The starting design is a 66-residue helical minibinder, and its target is an N-acetyltransferase domain-containing protein.

Starting design: GELSEEQRERKREREREREMFKEMVRKWVIEKAREAGLSQEDAEDFYEELMRQGIILLILILWPRA

Target: MEIKLYEKQYFDQLCVVMDMARMQELKSENLEPVFVALKEAPYLEYFLSCKIYVAIKKGRLVGFIGFKPGKIEFIYIDPNEQNKGIATKLMEKVITELQRPIRLEVFTNNEQAKALYEKFGFQTIETIIENWSDEYPVKFSQDTMELR

Computed backbone of the complex, before any changes:
Amino acid sequence: MEIKLYEKQYFDQLCVVMDMARMQELKSENLEPVFVALKEAPYLEYFLSCKIYVAIKKGRLVGFIGFKPGKIEFIYIDPNEQNKGIATKLMEKVITELQRPIRLEVFTNNEQAKALYEKFGFQTIETIIENWSDEYPVKFSQDTMELR
Amino acid sequence: GELSEEQRERKREREREREMFKEMVRKWVIEKAREAGLSQEDAEDFYEELMRQGIILLILILWPRA
Repeated sequence: MEIKLYEKQYFDQLCVVMDMARMQELKSENLEPVFVALKEAPYLEYFLSCKIYVAIKKGRLVGFIGFKPGKIEFIYIDPNEQNKGIATKLMEKVITELQRPIRLEVFTNNEQAKALYEKFGFQTIETIIENWSDEYPVKFSQDTMELR
Repeated sequence: GELSEEQRERKREREREREMFKEMVRKWVIEKAREAGLSQEDAEDFYEELMRQGIILLILILWPRA
């Protein structure tokens, strides 16, 4: 498995992995109705403005991580390739490159991701609980985690 | 308790980021409505209706995360 910089040739594969992993993430938070494919998303331009490393396994993109100075913005793994150390290797690549402190945002209930980040030394420094109107009883909670 | 200076600065930074994303979502909704054939004025009215329904706020809080 190789970790390398994102290039435009990976865009379609990245979108496929993003959409699959994002749907899995949203289902676990009971937020499926707000799914938008990456190609059509309001955040596409911001997403691509990040520095991105991709994980390539036998010519196939299996995960990626996006970041800016001081912040890991996103990390997504092909759902069929999870629990194989791919996220760990992507995190190792980025953490050695970024200056401290490094921050990230993660859903509060994503215990698997938080356990991974805690192994790297990240600690929760804030928990934010967001409530929507009674008409849209969508509630989510996110943690800001920091590595000093 | 009372927020520290560090906690206050984090809140301000978060709020600035949310305003940036809110404007991105507004532009995106209007652009999609215009592509669907609405006039600029009708696209803006459509956006305001989505705001009243709370749909825009839902999109803003679901920005990708680690």

Every structure here is predicted, and every statement about binding is inferred from those models, with nothing measured.

The binder's first helix runs from a charged patch of the target to a more hydrophobic one. Its R10, R14, E17 and R18 form salt bridges, its M20, F21 and M24 gather around target Y46, and its V25 and W28 cover target P42. The third helix lies against target V34, W132 and F140. The binder's tail, W63 to A66, stretches from target Y43 and Y46 to the strands carrying target E73 and E105.

The first mutant combines E6V and R65T, and its predicted grip on the target is looser than before. Binder E6 only grazes target R148, whereas R65 lies along target E105, F107 and F140 and hydrogen-bonds to Q142. The mutant cannot be placed reliably. Losing the reach of arginine is the likelier cause, though the two swaps are not separated.

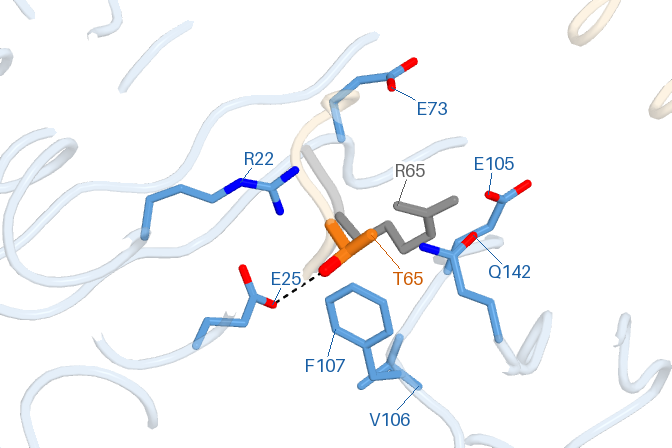
R65T near target E105, F107 and Q142, with the old side chain in gray, the new one in orange and target residues in blue. The close-ups each come from a single predicted structure, whose polar contacts are dashed; the discussion ignores those that don't recur across predictions.

The M24Y mutant outperforms the starting design in predicted binding. Methionine touches target Y46; tyrosine keeps that contact and extends to target E45, which also gains a salt bridge from binder K27. The broad ring plausibly covers this target helix better, although binder L58 loses touch with target V34. M24Y becomes the baseline.

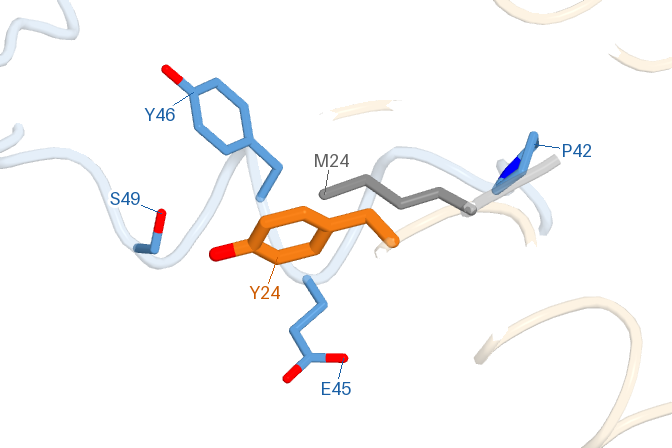
M24Y beside target P42, E45, Y46 and S49.

From the models, it would seem that W63E leaves affinity far lower. The binder's tryptophan rests against target Y43 and Y46, and with glutamate no dependable pose emerges. A small charged group is presumably a poor substitute for a large ring beside two tyrosines.

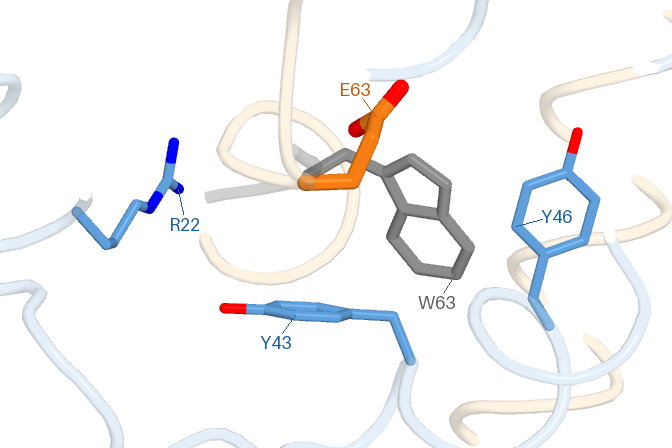
W63E beside target R22, Y43 and Y46.

For R18P, the computed change in binding is a large decrease. In the baseline, binder R18 only brushes target E130, so that contact explains little. Proline lacks the backbone NH that a helix needs, and a distorted first helix may be why the mutant has no settled placement.

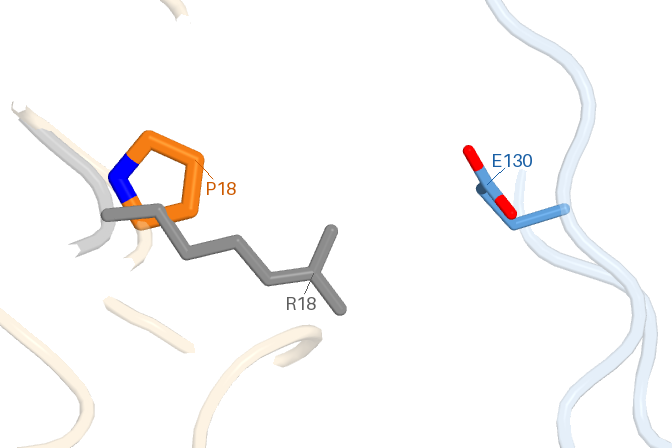
R18P opposite target E130.

A mutant with I59N and R65T is set against the baseline, and its predicted binding is far inferior. Binder I59 sits against target P42, while R65 spans target E105, V106 and F107 and hydrogen-bonds to Q142. No reliable complex is modelled. Both the polar asparagine at a hydrophobic contact and the shorter threonine could contribute.

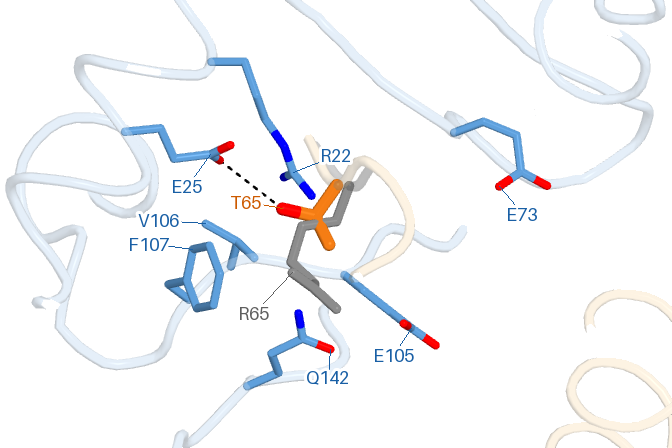
R65T with target E105, V106, F107 and Q142.

The W63Q mutant's modelled grip is looser than the baseline's. Where tryptophan leans on target Y43 and Y46, glutamine only skims target R22, Y46 and E73. The neutral amide does less harm than glutamate, but both results suggest that this site prefers a broad hydrophobic surface.

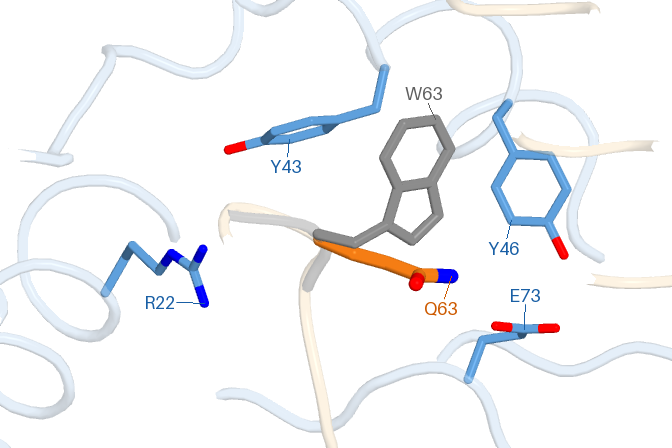
W63Q among target R22, Y43, Y46 and E73.

With E17F and M20E together, predicted binding falls far short of the baseline. The first swap removes a salt bridge to target K71, and the second puts a charge where methionine touches target Y46. Removing the repulsion between binder E17 and target E73 apparently does not compensate. The mutant's pose is uncertain, and either swap could be responsible.

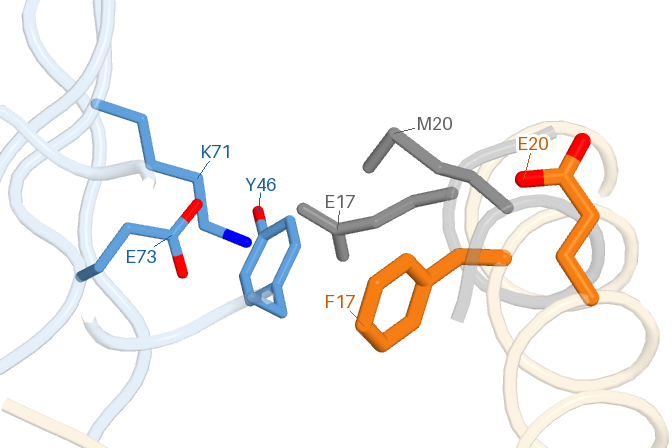
E17F and M20E near target Y46, K71 and E73.

It would seem that R10D with L57D leaves expected affinity about where it was. Binder R10 touches target R103 and I125 and pairs with E126; aspartate pairs with target R103 instead, while binder E13 loses its own bridge to that arginine. Having both charges nearby may let the target accommodate the reversal. Binder position 57 still touches target W132 as aspartate. Neither swap is kept.

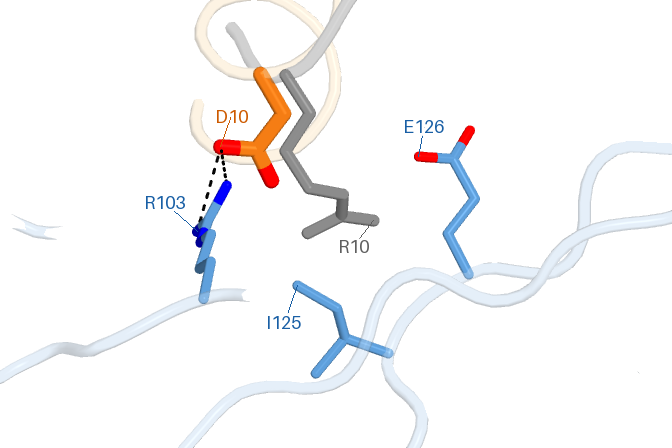
R10D beside target R103, I125 and E126.

For E17S with K27H, the prediction is a large drop in binding. The salt bridges from binder E17 to target K71 and from binder K27 to target E45 both disappear, and neither new residue holds a lasting contact. These shorter, largely uncharged side chains probably cannot replace the ion pairs, though their separate costs are unknown.

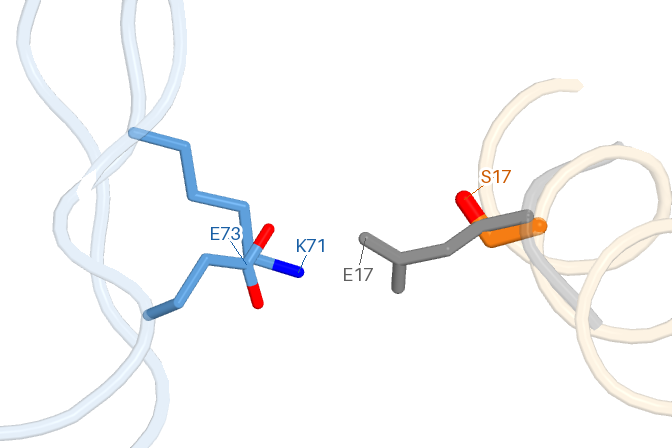
E17S opposite target K71 and E73.

Set against the baseline, R65W is far inferior in computed binding. Arginine offers a flexible stem to target E105, V106 and F107 and a hydrogen bond to Q142, despite sitting near the positive target R22. Tryptophan yields no trustworthy pose, which suggests that rigid bulk cannot stand in for a long side chain with a polar tip.

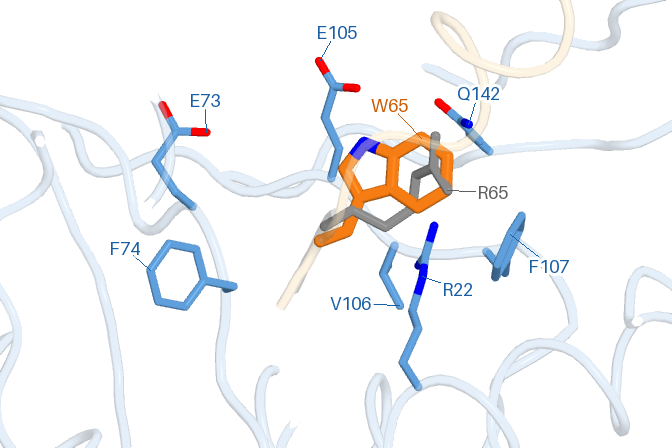
R65W among target R22, E105, V106, F107 and Q142.

The L58F mutant's predicted grip is neither appreciably tighter nor looser than before. Leucine touches target W132, and phenylalanine reaches target V34 as well. There seems to be room for the ring, but the added contact brings no clear benefit, and the baseline keeps leucine.

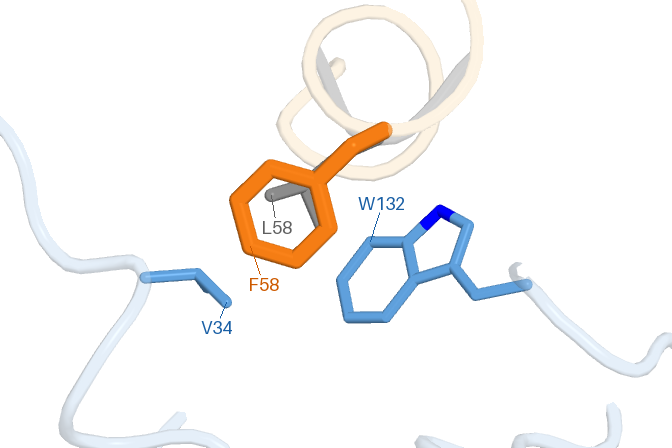
L58F with target V34 and W132.

The Y24L mutant underperforms the baseline by a wide margin in modelled binding. Tyrosine lies against target E45 and Y46, whereas leucine only grazes target P42 and Y46. Binder K27 also loses its bridge to target E45, and binder I59 its contact with target P42. A short, branched side chain probably lacks the reach of methionine and the coverage of tyrosine.

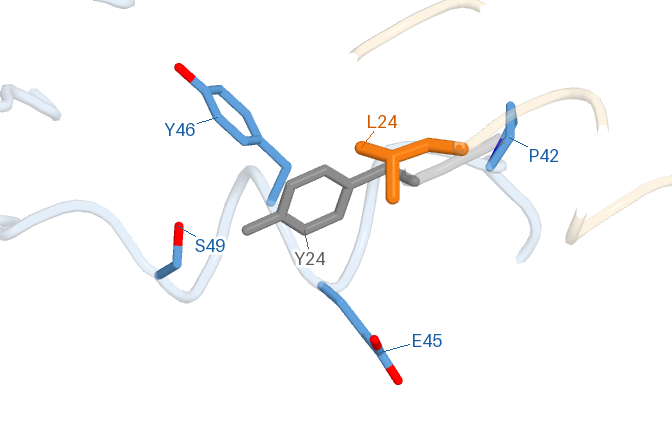
Y24L beside target P42, E45, Y46 and S49.

It would seem that R10L with I61K leaves predicted affinity higher. Binder L10 stays against target R103 and I125, and touches E126 without the former salt bridge. K61 keeps the isoleucine's contacts with target W132 and F140, adding a salt bridge to target E130 and hydrogen bonds to the backbone of N131 and W132. Lysine's hydrocarbon stem and charged tip look well suited to this mixed surface, although its effect is not isolated. Both swaps join the baseline.

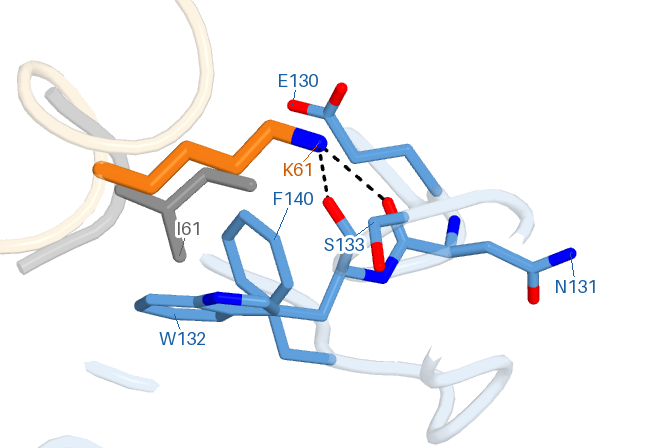
I61K with target E130, N131, W132 and F140.

For M20I with F21H, the computed change in binding is an increase. Binder position 20 has only a glancing contact with target Y46, before and after. At binder position 21, histidine preserves the ring contact with that tyrosine and adds a hydrogen bond. This may explain the gain, which comes despite a lost backbone bond between binder A66 and target E73, but the result belongs to the pair. Both are carried forward.

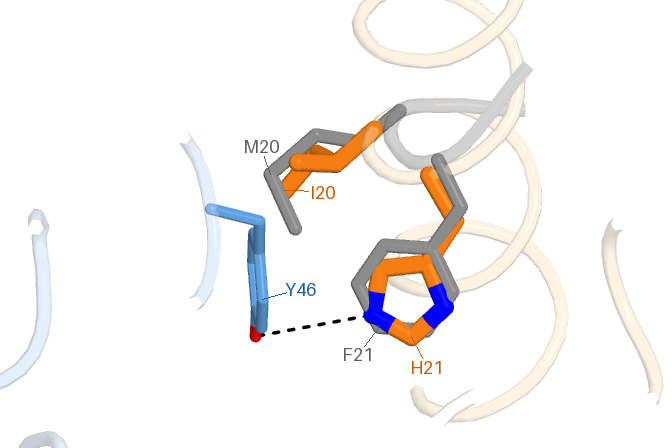
F21H and M20I around target Y46.

The mutant with K27H and A66W is compared with the new baseline, and its expected binding is far inferior. Histidine again gives up the salt bridge to target E45. Binder A66 nestles against target L104 and Y117; tryptophan keeps Y117 and the backbone bond to target E105, but trades L104 for target I75 and Y76. Binder K61 also loses its hydrogen bond to target W132. The missing charge, the terminal bulk or both may be responsible.

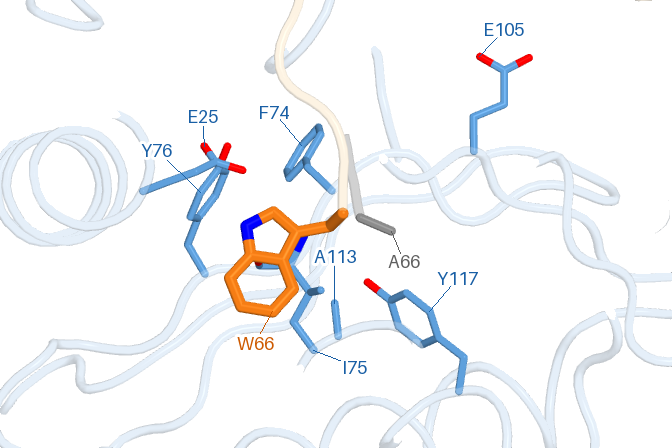
A66W among target I75, Y76, E105 and Y117.

With L62V and A66F, the predicted grip is far looser than before. Valine retains the leucine's contacts with target R22, V34 and W132 but no longer reaches P42 or Y43. Phenylalanine touches target E73, F74, I75 and Y117, giving up the alanine's contact with target L104 and its backbone bond to E105. Binder H21 loses its hydrogen bond, and K27 and K61 their salt bridges, suggesting that the pair shifts how the whole binder sits. Neither swap is kept.

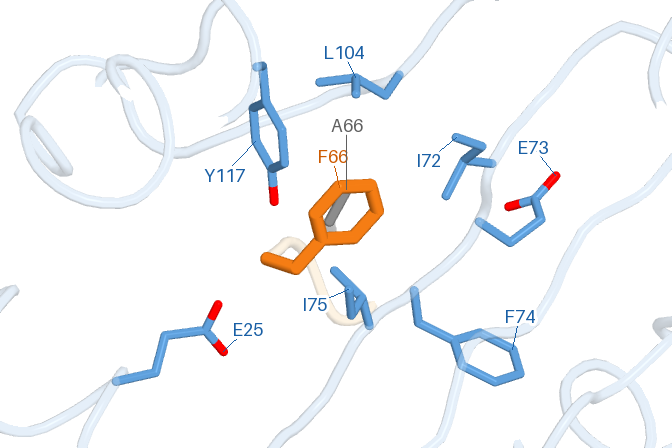
A66F among target E73, F74, I75, L104 and Y117.

The best design carries R10L, M20I, F21H, M24Y and I61K. Its predicted binding is far better than the starting design's, and its interface is modelled with confidence.

Final design: GELSEEQRELKREREREREIHKEYVRKWVIEKAREAGLSQEDAEDFYEELMRQGIILLILKLWPRA

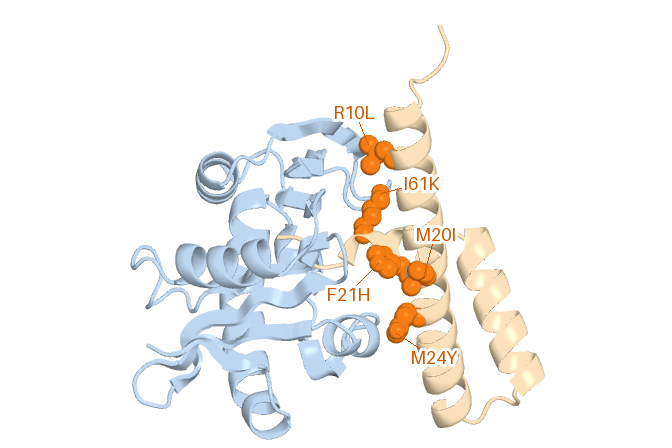
The whole final complex, with the target in pale blue, the binder in pale orange and side chains that differ from the start as orange spheres.

The predictions favor a binder that surrounds target Y46 with rings: tyrosine at position 24 and tryptophan at 63, each supported by single swaps, and probably a hydrogen-bonding histidine at 21. They also favor arginine at binder position 65, reaching along the target strand to Q142. Paired swaps point, less directly, to lysine at binder position 61 for target E130 and W132, glutamate at 17 for target K71, and lysine at 27 for target E45. Similar evidence supports keeping the binder's L62 and its small terminal A66.

Binder positions 10, 57 and 58 appear more tolerant. The changes to avoid are proline within the first helix, leucine at 24, smaller polar residues at 63, tryptophan or probably threonine at 65, and possibly large rings at 66. Extra contact alone does not improve predicted binding here; the favored side chains tend to keep existing hydrophobic contacts while gaining a polar partner nearby.